# Nanobody variants against a heavy-metal resistance protein

Our target was a heavy-metal resistance protein from Algoriphagus zhangzhouensis, possibly just one domain of it.

Target sequence: MIKMNAKPLPYLLIVGLLGWVFPAFGQVKELGNERVEELLQIVRLDERELIKKLDVDTDEPLVKVLEFSLKSYDQGITQVESKHQSLINTSLREFDKKLDEIEDDMDFEAVLEQINLLKITLSPLEKEFQEVETQLNSRLQLSLSEKQFKQWKHYFERKKKNKSGRTPMPMAGPTAKSMVL

Starting nanobody, numbered sequentially like the target: QVQLVESGGGLVQAGDSLRLSCAASGRFFSFFSMGWFRQALGKEREFVAVILWDGDSTYYTDSVKGRFTISRDNAKNTVYLQMNSLKPEDTAVYYCARSLKATGRGLDKEKRYNYWGQGTQVTVSS

Modelled complex:
């Protein structure tokens, strides 16, 4: 009896199962990463919104540059999060635990202290996010006219401010923004 | 200061649906739990529903389970209450509330919530 069969792939598939967990790893943690992005004022950008804002939708070469640049930025943000995913998860878990341990439910100062400590703990991510933003700005500075680059900077700064302010309330209270929580 | 503004209330008939919205101002919306409470005329305010920061962990009082759905949109700083199959006993002022607790027990208790909206009236006629 001639046995011509190679060893089956089941051994390699077991190792491959460990490998596929890595690609899904960052996606499973996306909700926690949203909290980090809010804390550090990291914005996600919509290419179509920017193209319309700059009024360049008929400039096909520039549209493609913008689409590539914003995609690279988005991937860069995700890569920073993936690189530090263990720190993010551990830090947020500890933050939630500390918040729940605050006995006085009205102790805003204690909550603010925990938020500040969390921001300090995540400072390595903040520096890397800043590098990703610098790369985007440099690429757009080379590709956009001076007028368009000013429009881009204004748009980006507005998006970052809106990240911290969110949905505006009716202007009945003069101190709404002064309460950080 | 954080402000919570409810909208979407109104007068409807039994069996109808309504969707309430609560827009929140301020930072860190995605860090905290959001709840809905209601107060019928002459009664104490009671827990309706809560959603944790993850958008998936939800809890309901027994009388609304299967009819009401709480959800949140962290990009819009908004929490929603979808109310289906409304009954006259659902008639109340509905309040949105925010808790400093990200997780934990007792989110069915008013004392865990430190910011409250002004309320929106829901009236369900028979």
């Amino acid at each position: 009896m001639i046995k011509m069969n190679a060893k089956p792939l089941p051994y390699l598939l077991i190792v491959g199962l460990l490998g596929w967990v890595f690609p899904a790893f960052g996606q499973v943690k996306e909700l926690g990463n949203e909290r980090v992005e809010e804390l550090l004022q990291i914005v996600r950008l919509d290419e179509r919104e920017l193209i319309k804002k700059l009024d360049v939708d008929t400039d096909e070469p520039l549209v493609k540059v913008l689409e590539f640049s914003l995609k690279s930025y988005d991937q860069g943000i995700t890569q920073v999060e993936s690189k530090h995913q263990s720190l993010i998860n551990t830090s947020l878990r500890e933050f939630d635990k500390k918040l729940d341990e605050i006995e006085d439910d009205m102790d805003f100062e204690a909550v603010l202290e925990q938020i500040n400590l969390l921001k300090i703990t995540l400072s390595p991510l903040e520096k890397e996010f800043q590098e990703v933003e610098t790369q985007l700005n440099s690429r757009l500075q080379l590709s956009l006219s001076e007028k368009q680059f000013k429009q881009w900077k204004h748009y980006f700064e507005r998006k970052k401010k809106n990240k911290s302010g969110r949905t505006p309330m009716p202007m009945a209270g003069p101190t709404a923004k002064s309460m950080v929580l | 200061q954080v402000q919570l503004v409810e909208s979407g209330g109104g007068l409807v008939q039994a069996g109808d649906s309504l969707r309430l919205s609560c827009a929140a101002s301020g930072r860190f919306f995605s860090f905290f739990s959001m709840g809905w409470f209601r107060q019928a005329l002459g009664k104490e305010r009671e827990f309706v529903a809560v959603i944790l920061w993850d958008g998936d962990s939800t809890y309901y009082t027994d009388s609304v389970k299967g009819r009401f759905t709480i959800s949140r949109d962290n990009a819009k700083n908004t929490v929603y209450l979808q109310m289906n199959s409304l009954k006259p006993e659902d008639t109340a002022v509905y309040y949105c509330a925010r808790s400093l607790k990200a997780t934990g027990r007792g989110l069915d208790k008013e004392k865990r919530y430190n910011y409250w909206g002004q309320g929106t009236q829901v009236t369900v006629s028979s």

All structures and binding outcomes here are computed predictions, with no experiment behind them.

## Arg98Asn

We began in the binder's CDR3, where Arg98 only grazed the target's Leu181. With asparagine there, the variant underperformed the starting design, our baseline, in silico. It could not be placed reliably on the target. So faint a contact does not explain that; perhaps arginine helped support the loop.

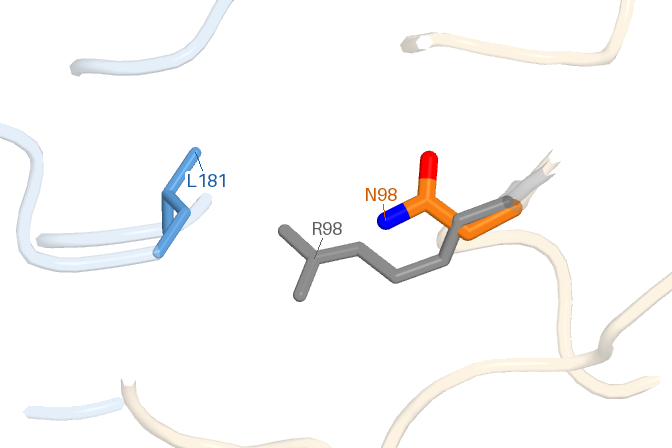
Arg98Asn laid onto the earlier pose near target Leu181, with the old side chain gray, the new one orange and target residues blue. Each close-up shows one of several predicted models, with close polar atoms joined by dashes; the text goes by what most predictions agree on, which may be fewer bonds.

## Phe29Leu

Phe29, in CDR1, hydrogen-bonded through its backbone to the target's Glu38. The leucine variant was expected to be a weaker binder, and its position on the target became uncertain. Leucine has the same backbone, so the ring may have mattered for shaping the loop.

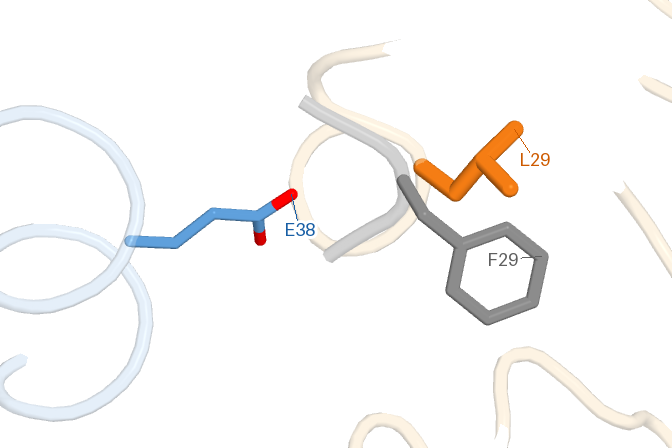
Phe29Leu beside target Glu38.

## Phe32Trp

Further along CDR1, Phe32 rested against the target's Val111. Tryptophan outperformed it in silico and became part of the baseline. The binder shifted, Trp32 met target Ile115 instead, and binder Lys101 lost its hydrogen bond to the backbone of target Asp100. The larger ring probably suited this hydrophobic helix face better.

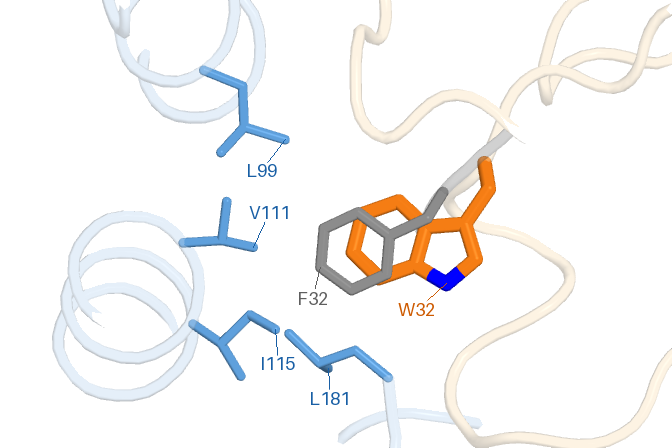
Phe32Trp with target Leu99, Val111, Ile115 and Leu181.

## Ala102Pro + Tyr115Leu

In CDR3, Ala102 touched the target's Asp96, and Tyr115 lay against its Phe108. The variant was expected to be a stronger binder, so both changes were carried forward. Pro102 reached target Leu99 as well as Asp96, while Leu115 made no consistent contact. Proline may have added nonpolar surface and stiffened the loop, but neither change was tested alone.

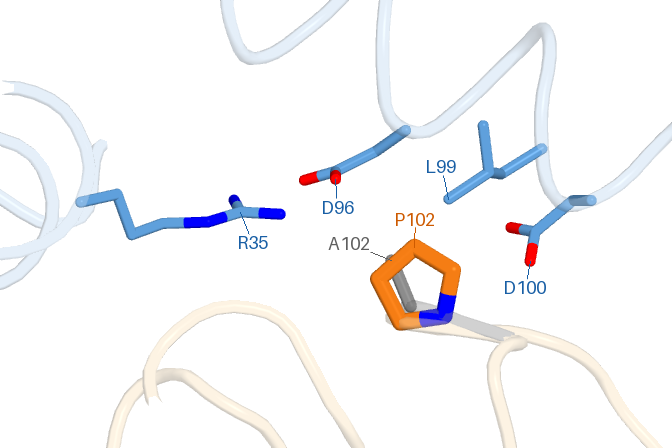
Ala102Pro with target Arg35, Asp96, Leu99 and Asp100.

## Lys101Arg

Lys101 of CDR3 formed a salt bridge with the target's Asp105 and hydrogen-bonded to the backbone of its Leu99 and Ile102. Arginine performed about as well in silico, and the baseline kept lysine. The salt bridge survived, while the backbone partners became Asp100, Ile102 and Glu103. Either positive side chain apparently suited this acidic turn.

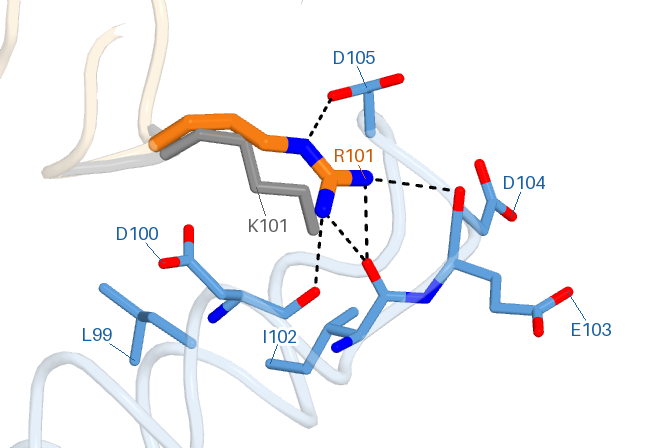
Lys101Arg among target Leu99, Asp100, Ile102, Glu103 and Asp105.

## Phe31Tyr + Trp53Tyr

Phe31 of CDR1 nestled among the target's Arg35, Phe95 and Leu118, while Trp53 of CDR2 covered its Val28, Leu31, Gly32 and Arg35. In silico, this pair underperformed the baseline.

Tyr31 kept its neighbors and added a hydrogen bond to the Arg35 backbone, but Tyr53 retained only Arg35, and binder Trp32 lost target Ile115. The lost hydrophobic coverage may have outweighed the new bond, though we cannot separate the two changes.

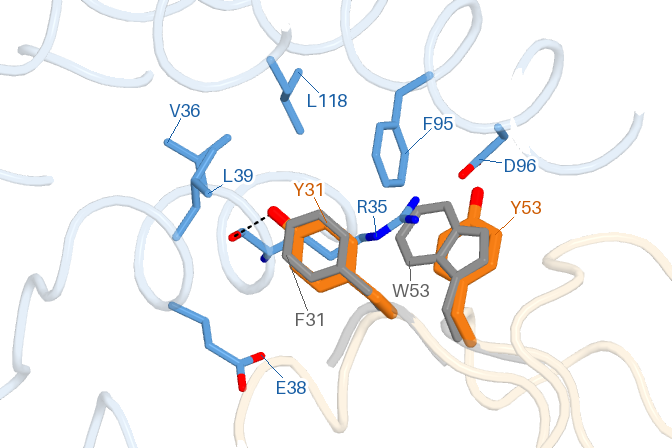
Phe31Tyr + Trp53Tyr with target Arg35, Glu38, Leu39, Phe95 and Leu118.

## Phe31Gln + Arg112Lys

Here the binder's Phe31, set against target Arg35, Phe95 and Leu118, changed along with CDR3's Arg112, a salt-bridge partner of target Asp105. The result was expected to be a far weaker binder, and no dependable pose emerged. Lysine preserves the charge, so the likelier culprit was a polar glutamine in a largely hydrophobic site.

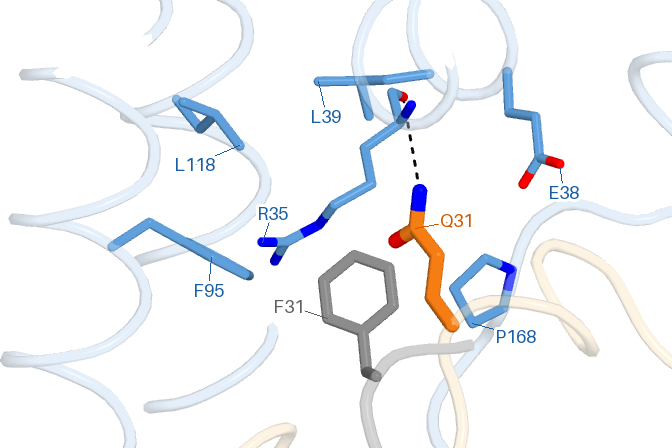
Phe31Gln with target Arg35, Leu39, Phe95 and Leu118.

## Arg27Ile + Trp53Gly

Arg27 of CDR1 touched Ser164 and Met169 in the target's tail and hydrogen-bonded to the Ser164 backbone. The binder's Trp53 spanned target Val28, Leu31, Gly32 and Arg35. This combination underperformed in silico.

Ile27 contacted Ser164 and Val180, bonding backbone to backbone with the latter, and binder Phe31 gained target Leu39. Gly53, however, scarcely reached Arg35. Stripping away the broad tryptophan ring plausibly cost more than those gains returned.

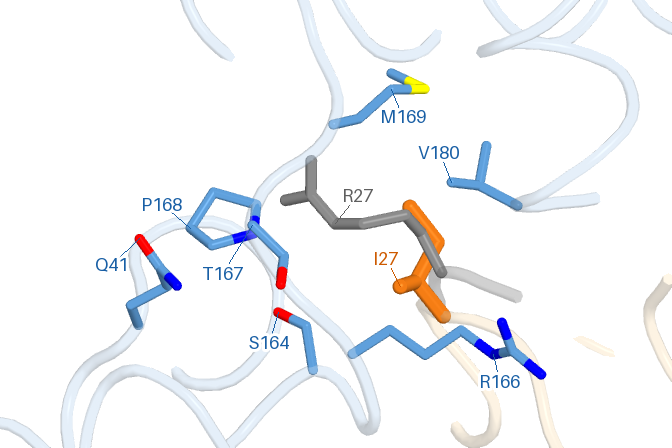
Arg27Ile with target Ser164, Pro168, Met169 and Val180.

## Arg27Ser + Leu100Gln

This variant altered the binder's Arg27, next to target Ser164 and Met169, and CDR3's Leu100, which leaned on target Phe108 and Val111. We obtained what was expected to be a weaker binder. Ser27 kept only the hydrogen bond to Ser164, Gln100 kept only Val111, and binder Asn114 lost target Met106. Glutamine probably fitted that hydrophobic patch poorly, although serine may have contributed.

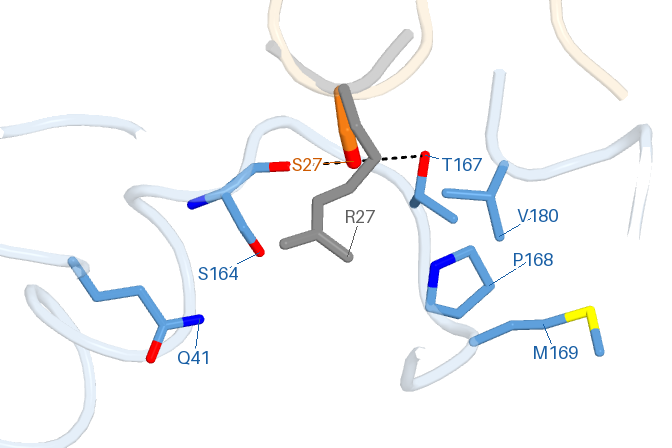
Arg27Ser with target Ser164, Met169 and Val180.

## Ser30Tyr

Ser30, in CDR1, hydrogen-bonded to the target's Glu38 through both backbone and side chain. Tyrosine underperformed it in silico by a wide margin. The ring lay against target Glu34, Arg35 and Glu38, and the backbone bond survived, but the side-chain bond disappeared, as did one between binder framework Asn74 and target Glu34. A small hydroxyl side chain could apparently bond where a bulky one could not.

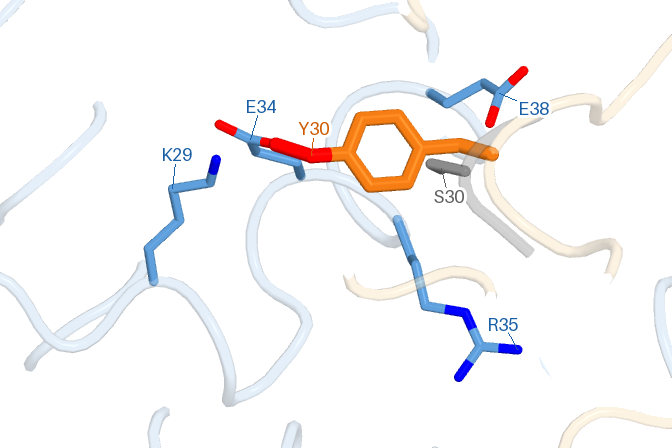
Ser30Tyr with target Glu34, Arg35 and Glu38.

## Ser30Thr + Leu100Trp

Next came the binder's Ser30, bonded to target Glu38, together with its Leu100, against target Phe108 and Val111. The variant was expected to bind about as well as the baseline and was not adopted.

Thr30 preserved the Glu38 bonds and touched target Glu34. Trp100 kept leucine's partners and reached target Asp105, hydrogen-bonding to its backbone, but binder Asn114 lost target Met106 and Phe108. Gains and losses may have cancelled.

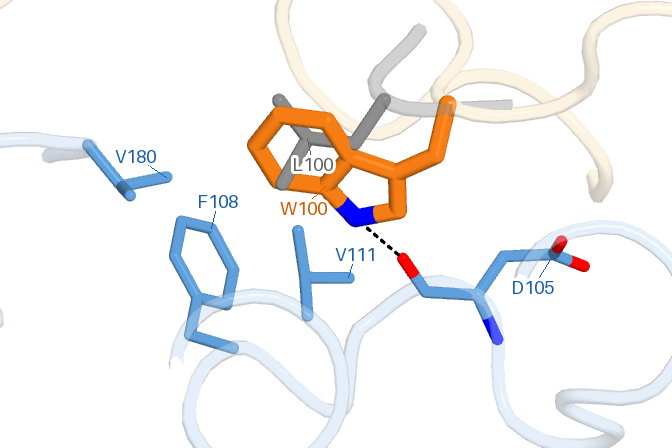
Leu100Trp with target Asp105, Phe108 and Val111.

## Arg112Lys

The binder's Arg112, salt-bridged to target Asp105, now changed by itself. In silico the variant matched the baseline closely, and arginine stayed. Lysine maintained the bridge in a shifted pose, where binder Phe31 gained target Leu39 and binder Asn114 lost its bond to the Asp105 backbone. This strengthened the inference that glutamine had caused the setback in Phe31Gln + Arg112Lys.

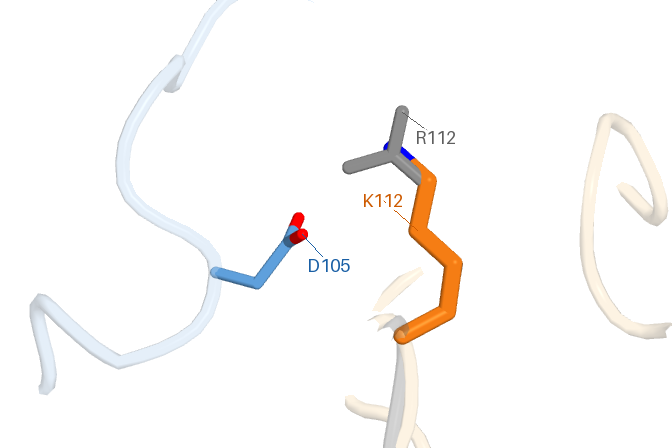
Arg112Lys beside target Asp105, with the old binder laid onto the new pose.

## Ser30Glu + Pro102Ala

The binder's Ser30 bonded to target Glu38, and its Pro102 touched target Asp96 and Leu99. Changing both gave a design expected to be a much weaker binder, with no trustworthy placement on the target. Earlier designs had docked with Ala102, so suspicion fell on Glu30, whose negative charge would face target Glu34 and Glu38. Losing proline may have added to the damage.

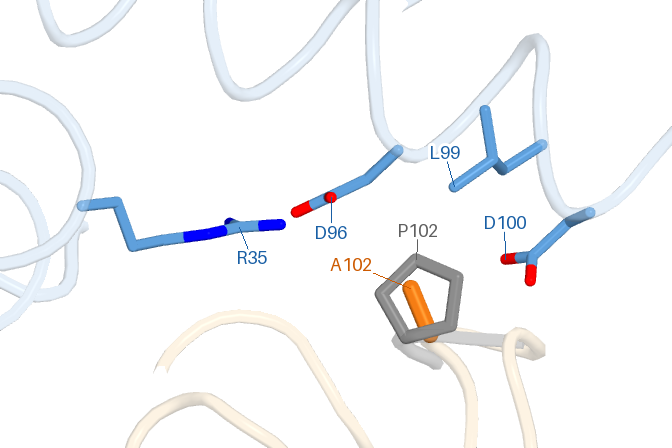
Pro102Ala laid onto the earlier pose, with target Asp96, Leu99 and Asp100.

## Phe28Leu + Thr103Ser

Phe28 of CDR1 contacted the target's Leu39 and Ile115 and bonded through its backbone to Glu38. Thr103 of CDR3 touched and hydrogen-bonded to target Asp100. Together, the changes outperformed the baseline in silico, and both were kept.

Leu28 preserved those interactions and also lay against Glu38, while Ser103 bonded to Asp100 through backbone as well as side chain. Binder Phe31 gained target Leu39, though binder Arg27 lost its bond to target Ser164. Smaller side chains may have let both loops settle closer, but neither change can claim the credit alone.

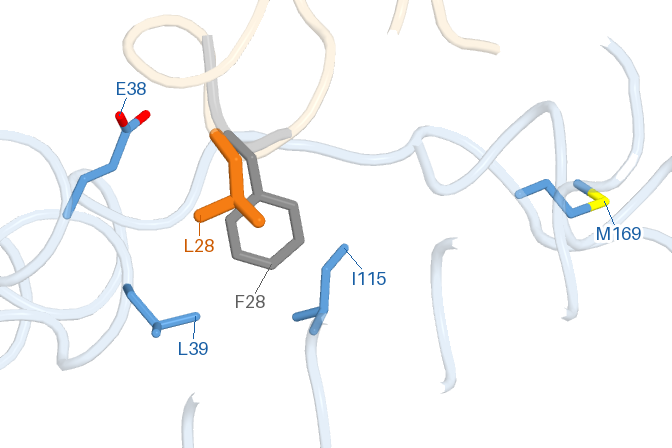
Phe28Leu with target Glu38, Leu39, Ile115 and Met169.

## Trp32Phe + Asn114His

The binder's Trp32 now touched target Leu99 and Ile115. Asn114, in CDR3, bonded to the backbone of target Asp105 and contacted Met106 and Phe108. This variant was expected to be a weaker binder.

Phe32 merely brushed Leu99, and His114 kept Met106 and Phe108 but lost the hydrogen bond. Binder Gly26 gained a backbone bond to target Arg166, while binder Val2 and Asn74 lost target Val180 and Glu34, respectively. The result fitted the earlier preference for tryptophan, though histidine may share the blame.

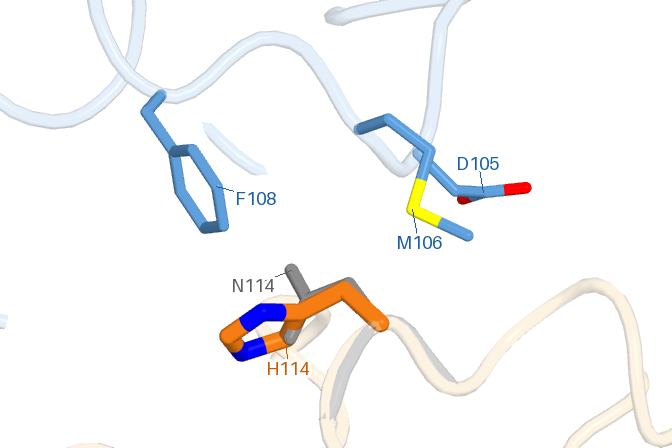
Asn114His with target Asp105, Met106 and Phe108, the old binder laid onto the new pose.

## Arg27Gln + Arg98Leu

Both binder arginines now met the target's tail: Arg27 touched Val180, and Arg98 bonded to the Leu181 backbone. Their replacements underperformed in silico.

The pose moved, and Gln27 bonded to the backbone of target Ser164 and Gly165 and touched Thr167, while Leu98 found no lasting partner. The binder also lost the contacts of Val2 with target Val180, Asn74 with target Glu34, and Asn114 with target Met106. As with Arg98Asn, removing Arg98 may have unsettled the binder, though Gln27 could also be responsible.

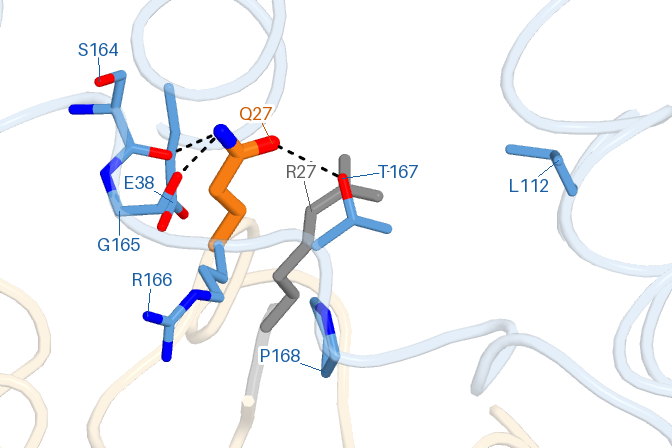
Arg27Gln with target Ser164, Gly165, Arg166 and Thr167.

## Lys101Arg

On the current baseline, the binder's Lys101 still engaged target Asp105 and the backbone of Leu99 and Ile102. Predicted binding was essentially unchanged with arginine, so lysine remained. Arginine again held the salt bridge and bonded to the backbone of target Asp100, Ile102 and Glu103, suggesting that charge mattered more than shape.

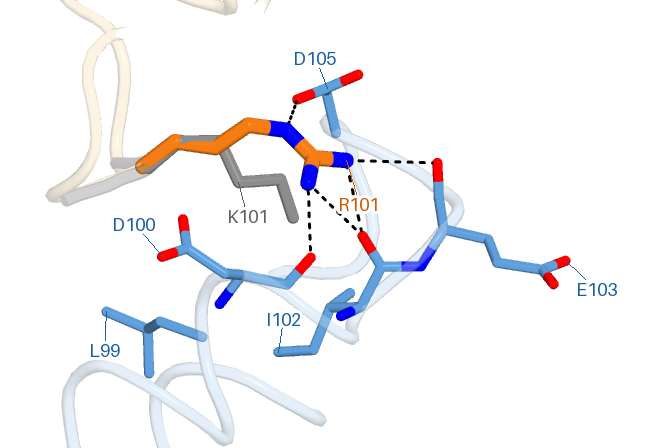
Lys101Arg with target Leu99, Asp100, Ile102, Glu103 and Asp105.

## The resulting design

The best design carried Phe28Leu + Phe32Trp + Ala102Pro + Thr103Ser + Tyr115Leu. It far outperformed the starting nanobody in silico, with a confidently predicted interface.

Its sequence: QVQLVESGGGLVQAGDSLRLSCAASGRLFSFWSMGWFRQALGKEREFVAVILWDGDSTYYTDSVKGRFTISRDNAKNTVYLQMNSLKPEDTAVYYCARSLKPSGRGLDKEKRYNLWGQGTQVTVSS

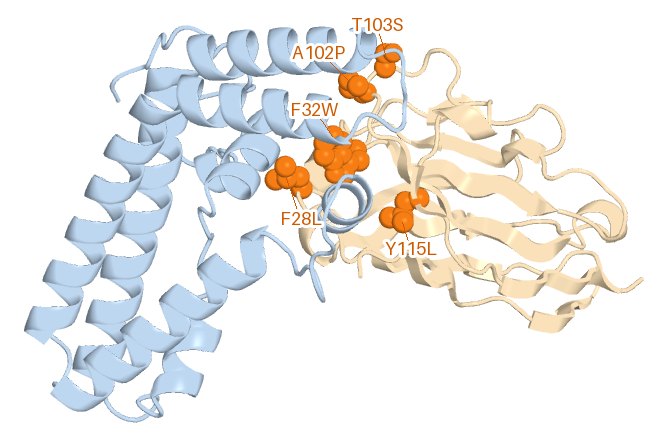
The whole final complex, with the target pale blue, the binder pale orange and side chains that differ from the start as orange spheres.

## What this target wants from a binder

The predictions favored hydrophobic side chains against the target's helices. Binder Leu28, Phe31 and Trp32 covered target Leu39, Phe95, Leu99, Ile115 and Leu118. Trp53 lay across target Leu31, Gly32 and Arg35, and leucine or tryptophan at binder position 100 met target Phe108 and Val111.

At the acidic sites, the predictions favored a small hydroxyl side chain at binder position 30, facing target Glu38, and lysine or arginine at 101 and 112, facing target Asp105. Binder Pro102 and Ser103 fitted beside target Asp100, and binder Asn114 bonded to the Asp105 backbone.

They argued against bulk or negative charge at binder position 30, glutamine at 31 or 100, and smaller side chains at 32 or 53, although much of that evidence came from paired changes. They also favored leaving the binder's Phe29 and Arg98 alone, even though those side chains made little contact with the target.